Researcher: Which surface of the target does this binder cover? The target is the UPF0102 protein CO102_01270 from Candidatus Brennerbacteria, and the design is an 88-residue minibinder.

Target sequence: MKNDIGALGEGAAVQFLKRKGYTIVARNFRTKIGELDIICRKGDTIIFVEVKALQMYGADTPDNDFLPEMHFTPSKFHKMQRTALLYCKQNRINPECSMRFDLIAIDADENGNAKDIRHYENLGE

Starting design: DDEEEFEDFDDEEDEEELEEDDRLLKKLLSKDAEGGETTEEVREFYRRYKRRFNPMYRRFRRRIRRLKSMGSRPYRYSFKADKEEDLQ

Backbone model:
């Protein structure tokens, strides 16, 4: 049943990005070496977005150790970059195109509804 | 300096997994070379993107390493974040 939190979190992230003026290009791009949750554009920039969502139970003050951001490590960022490279080759993206990587972290309630959404832009500034 | 950031991985298993993923990536890029792309053309594509992505990875890893050295864990203070409430 916890498998639904990732899908609900991704849906919330998509709506959040649309409200911020992003255009969704693709979702759930999967390869043998990894996956990309959301691929979007804003202006001339292609943006690869990872979504991390965790459910909150009970208390309103989550411990920092349980923040969804804690699950996005340098190893996962590297895998995300390799997957993005494969996406770019398959879709003939110009290597000089402006590109960035974002993280969206979501605190969800026990029904999977987003209680808080945090968008971290340009992880490798 | 940038090459030395790989020494800062906290987990040997992650490092081995990353090298295996690189090998697999190169294999997948070669399979995607339909229409007569040479091995060198595929390698040049790979090198162009690595020049773009490796600095991003190194800067991100450096930030995470600083958080660990301080003993504090709130990632939110390491990166600027927009919140849902800012859209309302």

Modeller: It covers a helical face that mixes hydrophobic and basic side chains, along with neighbouring strands and loops. All structures and changes in binding here are predictions, not measurements. Each round is compared with the reference, the best design so far, and every swap is in the binder.

Researcher: What does Leu18Lys/Phe45Tyr do?

Modeller: It brings a predicted gain and becomes the reference. In the binder's first helix, Lys18 keeps leucine's contact with target His78 and adds a backbone hydrogen bond to Arg82. In the second helix, Tyr45 lies against target Leu85 and Lys89 as phenylalanine does, loses Cys88, and uses its hydroxyl to bond to the Lys89 backbone. Either swap could be responsible.

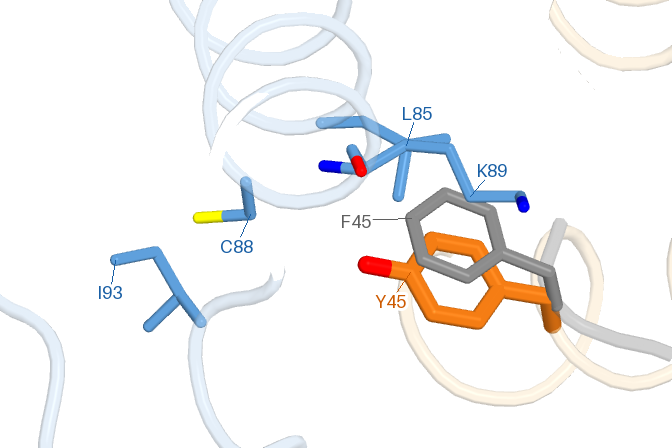
Phe45Tyr, with the old side chain gray, the new one orange, and target Leu85, Cys88, Lys89 and Ile93 blue. In every panel, a dashed line is a polar contact in that particular model; a bond that most other predictions lack is treated as absent in the text.

Researcher: And Leu29Ala/Tyr46Leu/Phe60His?

Modeller: That is a large predicted loss, and the binder can no longer be placed reliably. In the reference, Leu29 meets target Leu86 and Lys89, Tyr46 meets target Leu85, and Phe60 nestles among target Phe72, Pro74, Phe77 and Leu123. Smaller or more polar replacements plausibly cover these hydrophobic patches poorly.

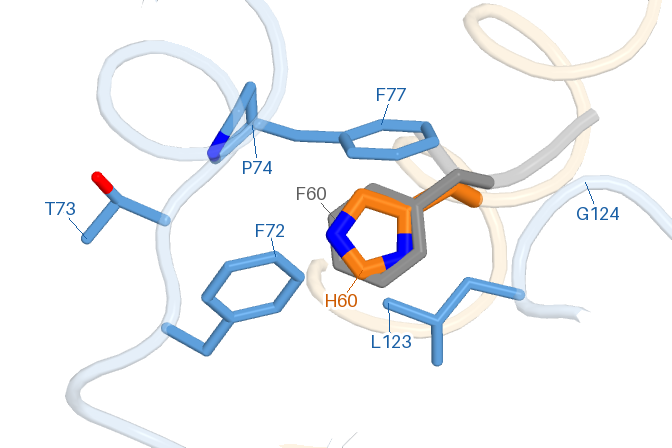
Phe60His beside target Phe72, Pro74, Phe77 and Leu123.

Researcher: How does Tyr49Met/Lys50Thr/Glu84Ile fare?

Modeller: It is predicted to bind better and is carried forward. Flexible Met49 keeps tyrosine's contacts with target Leu85, Cys88 and Met99 and adds Pro95. Thr50 removes a positive charge near target Arg82, probably easing repulsion. In the binder's tail, Glu84 only grazes the target, whereas Ile84 rests on target Ile117 and pairs with its backbone.

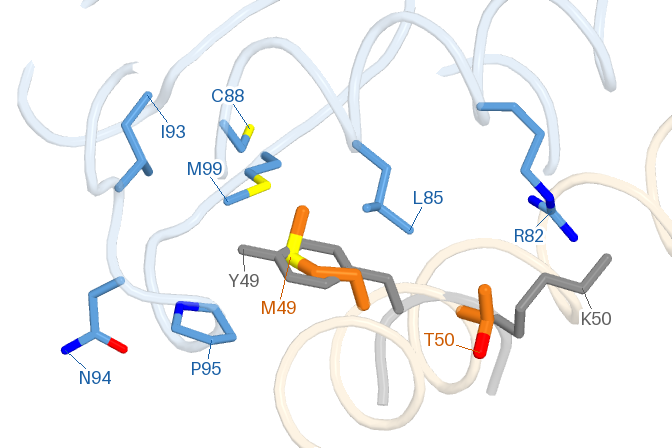
Tyr49Met/Lys50Thr with target Arg82, Leu85, Cys88, Pro95 and Met99.

Researcher: What about Met56Gln/Tyr75Asn?

Modeller: The pair is predicted to weaken binding. Met56 sits against target Phe77 and Phe101, while glutamine merely brushes Asn122 and Leu123. Tyr75, in the binder's third helix, contacts target Glu69, Met70, Phe72 and Leu103; asparagine finds no lasting partner. The binder shifts, and lost hydrophobic contact is a likely cause.

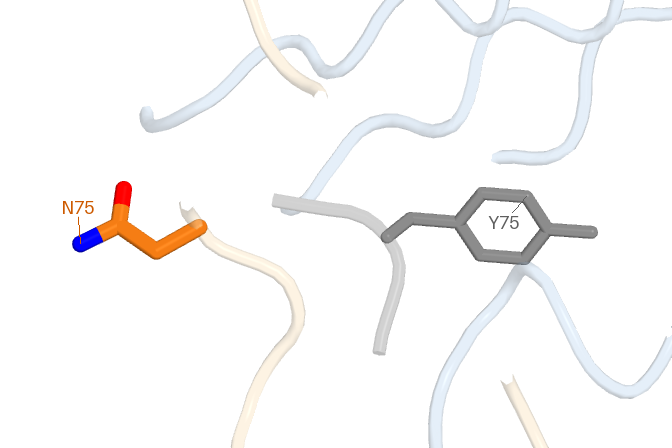
Tyr75Asn, with the old binder overlaid on the new pose.

Researcher: What comes of Tyr45Arg/Arg73Ile?

Modeller: By the model, it is less likely to bind. In the current reference, Tyr45 hydrogen-bonds to the backbone of target Cys88, Lys89 and Ile93. Arginine loses those bonds and keeps only the Leu85 contact. In a binder loop, Ile73 gives up arginine's contact with target Asn64, and the pose moves. Both losses may matter.

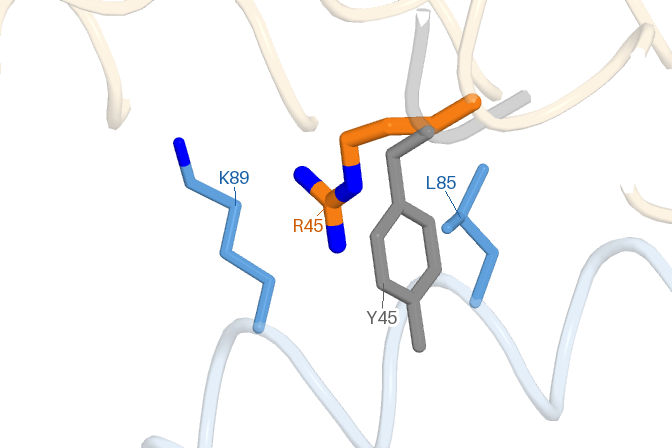
Tyr45Arg near target Leu85 and Lys89, with the old binder overlaid on the new pose.

Researcher: And the round with Tyr46His/Phe60Leu?

Modeller: It is predicted to be strongly deleterious. Binder position 46 only skims target Leu85 with either residue. Leu60 still reaches target Phe72 and Phe77 but loses Pro74 and Leu123, suggesting that a smaller hydrophobic group cannot span this patch as the ring does.

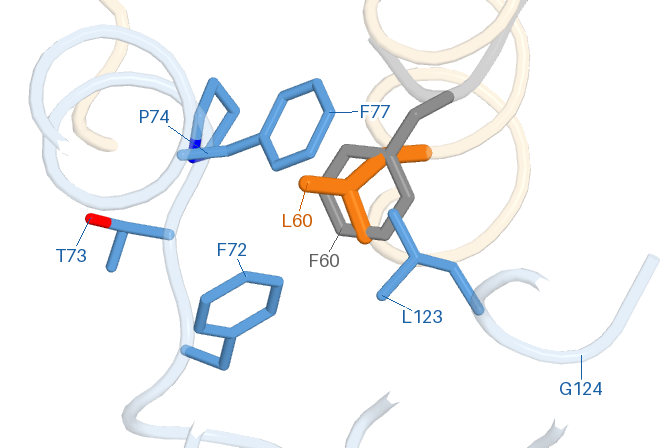
Phe60Leu among target Phe72, Pro74, Phe77 and Leu123.

Researcher: What does Glu7Ile/Leu29Pro give?

Modeller: A predicted loss. Binder position 7 has no stable target contact before or after. Leu29 leans on target Leu85 and Lys89, whereas proline just brushes Leu86. Proline also lacks the backbone amide hydrogen, so it may distort the binder's first helix.

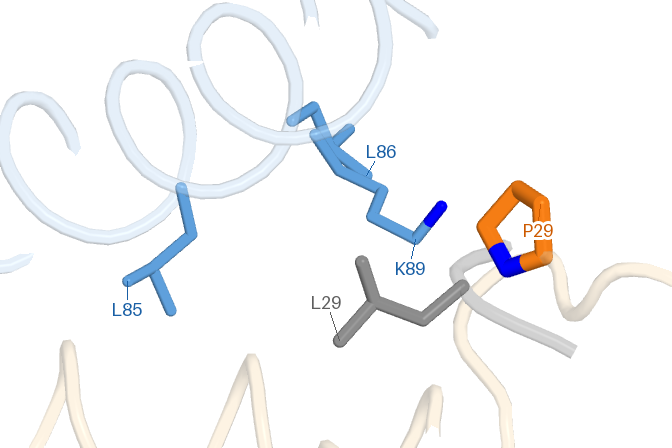
Leu29Pro beside target Leu85, Leu86 and Lys89.

Researcher: How about Asp8Ser/Phe60Ile?

Modeller: That design is predicted to bind much worse. Neither residue at binder position 8 engages the target. Ile60 retains target Phe72 and Leu123 but loses Pro74 and Phe77, and the binder repositions. Again, an aliphatic side chain seems to cover only part of the ring's site.

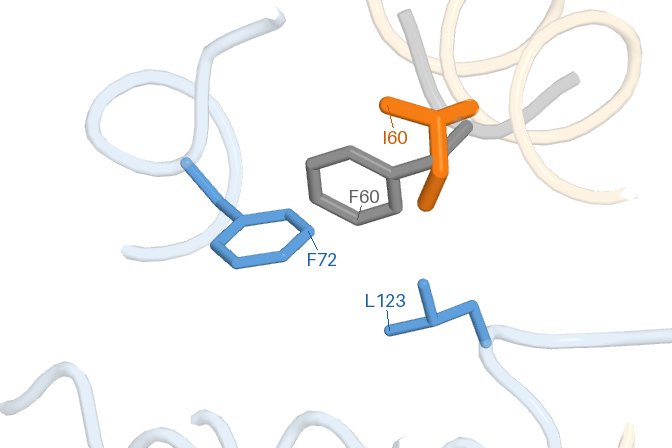
Phe60Ile with target Phe72 and Leu123, the old binder overlaid on the new pose.

Researcher: And Leu29Val/Glu37Arg?

Modeller: It is predicted to be deleterious. The shorter Val29 loses leucine's hold on target Leu85 and Lys89. Glu37, in a binder loop, forms a salt bridge with that same lysine; arginine still touches it but brings a like charge. Lost packing and repulsion could both underlie the altered pose.

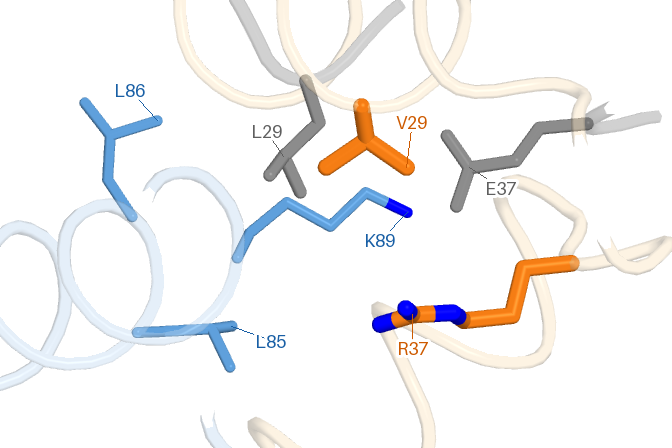
Leu29Val/Glu37Arg near target Leu85, Leu86 and Lys89.

Researcher: What happens with Phe9Val/Phe53Lys?

Modeller: The model makes it far less likely to bind and gives no trustworthy arrangement of the complex. In the reference, Phe9 has no lasting target contact, but Phe53 lies among target Gln81, Ala84, Leu85, Met99 and Phe101. Burying lysine's charge in that mostly nonpolar site is probably costly.

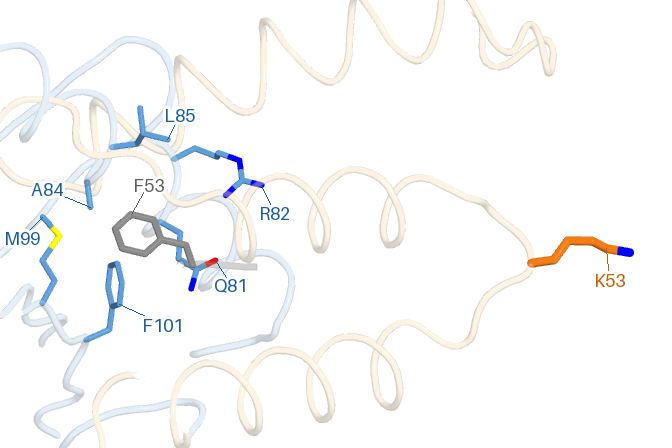
Phe53Lys overlaid on the earlier pose, with target Gln81, Ala84, Leu85, Met99 and Phe101.

Researcher: What about Arg73Val/Gln88Leu?

Modeller: It is predicted to bind worse. Val73 drops arginine's contact with target Asn64, and the binder's terminal residue stays unengaged. Elsewhere, hydrogen bonds from binder Asn54 to target Arg82 and from binder Arg59 to target Gly124 disappear. The local contacts explain this result only partly.

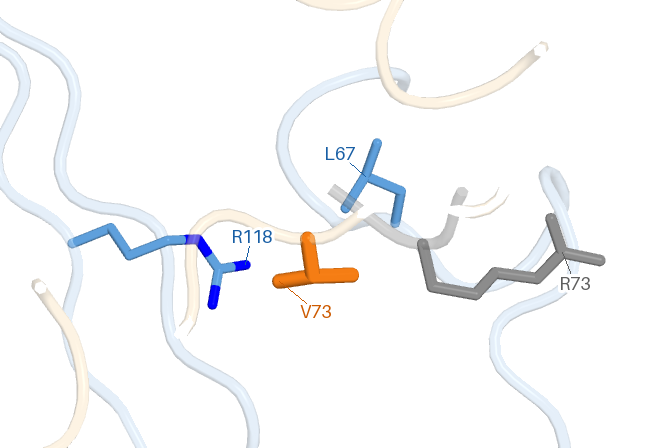
Arg73Val with target Leu67 and Arg118, the old binder overlaid on the new pose.

Researcher: And Met49Pro/Asn54Tyr/Phe79Asn?

Modeller: This round is a large predicted loss, with no dependable placement of the binder. In the reference, Met49 covers the patch around target Cys88 and Met99, Asn54 bonds to target Arg82, and Phe79 rests on target Tyr120. All these interactions are at risk, and proline may also kink the binder's second helix.

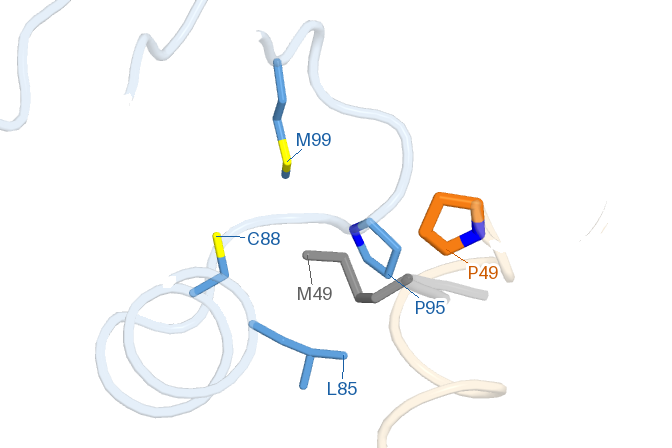
Met49Pro overlaid on the earlier pose, with target Leu85, Cys88, Pro95 and Met99.

Researcher: How does Leu24Met/Leu25Ile/Asp32Leu do?

Modeller: These first-helix swaps are predicted to weaken binding. Met24 keeps target Ile33 but loses Lys32. Leu25 spans target Ile33, Arg82, Leu85 and Leu86, while isoleucine reaches only Arg82. Binder position 32 trades target Gln90 for Leu86 and Lys89, and the pose changes. Since leucine and isoleucine are equal in size, shape may matter at binder position 25.

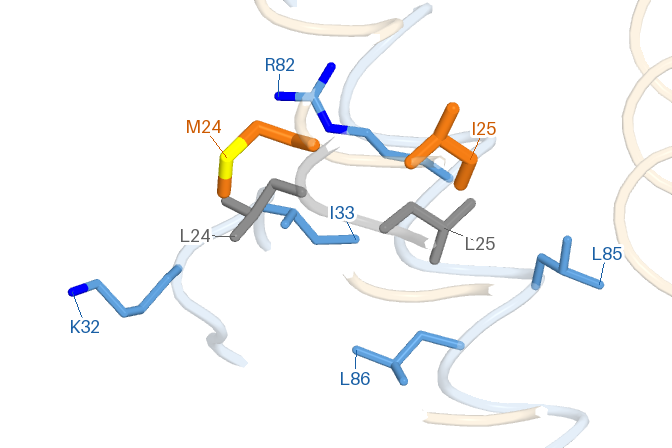
Leu24Met/Leu25Ile with target Lys32, Ile33, Arg82, Leu85 and Leu86.

Researcher: What comes of Phe53Leu/Leu87Arg?

Modeller: It is predicted to strengthen binding and becomes the reference. Leu53 keeps target Gln81, Leu85 and Phe101 but gives up Ala84 and Met99. Arg87 loses leucine's contacts with target Phe16, Arg19 and Lys20. Those losses do not explain a gain, though changes elsewhere may help: binder Asp32 forms a salt bridge with target Lys89, and binder Arg52 meets target Glu96.

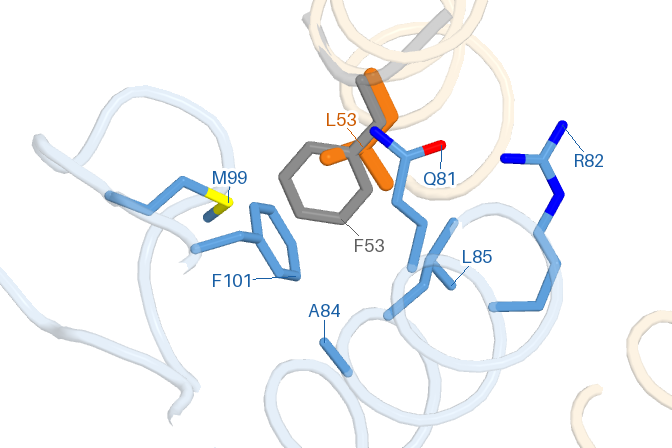
Phe53Leu among target Gln81, Ala84, Leu85, Met99 and Phe101.

Researcher: And Tyr77Phe/Ala81Pro?

Modeller: The pair is predicted to be neutral, so the reference stays. Binder Phe77 gains a contact with target Glu69 that tyrosine lacks, while Pro81 leaves alanine's place on target Tyr120 and only grazes His119. The effects may cancel, or both may be small.

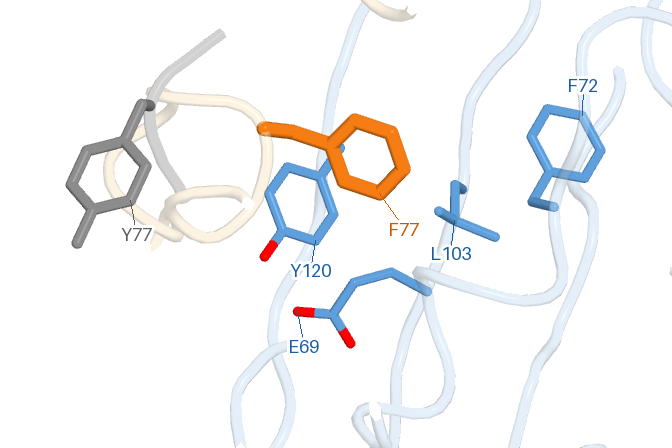
Tyr77Phe with target Glu69, Phe72, Leu103 and Tyr120, the old binder overlaid on the new pose.

Researcher: What does Leu25Trp/Tyr75Lys/Ile84Ala do?

Modeller: It is predicted to bind far worse. Trp25 touches the same target residues as leucine, but the binder moves, perhaps to accommodate its bulk. Lys75 loses tyrosine's contacts with target Glu69 and Leu103 and hardly reaches Arg118. Ala84 loses the contact that isoleucine makes with target Phe16 in this reference.

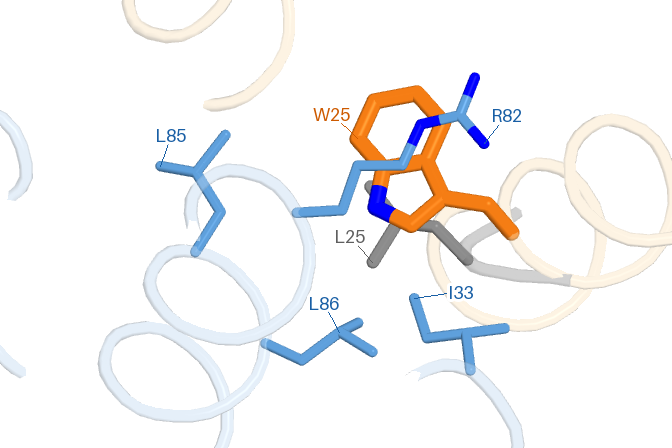
Leu25Trp beside target Ile33, Arg82, Leu85 and Leu86.

Researcher: Which design comes out best overall?

Modeller: The one carrying Leu18Lys/Phe45Tyr/Tyr49Met/Lys50Thr/Phe53Leu/Glu84Ile/Leu87Arg. It is predicted to bind far better than the start, with a confidently modelled interface.

Final design: DDEEEFEDFDDEEDEEEKEEDDRLLKKLLSKDAEGGETTEEVREYYRRMTRRLNPMYRRFRRRIRRLKSMGSRPYRYSFKADKIEDRQ

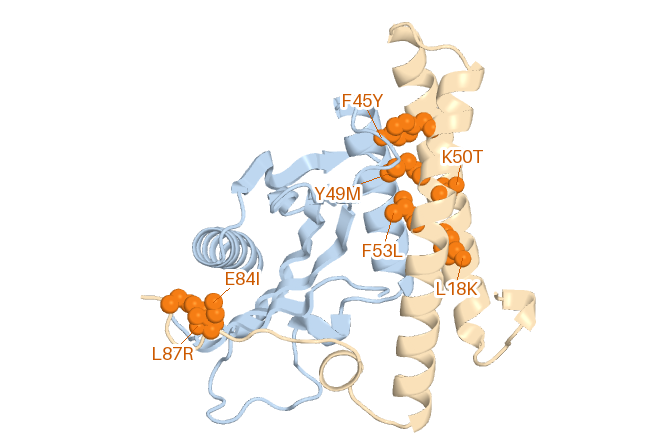
The final complex, with the target pale blue, the binder pale orange, and side chains that differ from the start as orange spheres.

Researcher: So what does this target want from a binder?

Modeller: The swaps all come in groups, so individual preferences are inferences. On the binder's second helix, the predictions favor a hydrophobic stripe: phenylalanine at 60 for the patch around target Phe72 and Phe77, methionine at 49 and 56, and a nonpolar residue such as leucine at 53. Tyrosine at 45 adds hydrogen bonds to the target backbone. They also favor leucines at binder positions 25 and 29, tyrosine at 75 and arginine at 73, with acidic residues facing target Lys79, Arg82 and Lys89.

They disfavor aliphatic or more polar replacements at binder position 60, a charge at 53, proline within the contacting helices, and positive charges at 37 or 50, next to the target's basic side chains.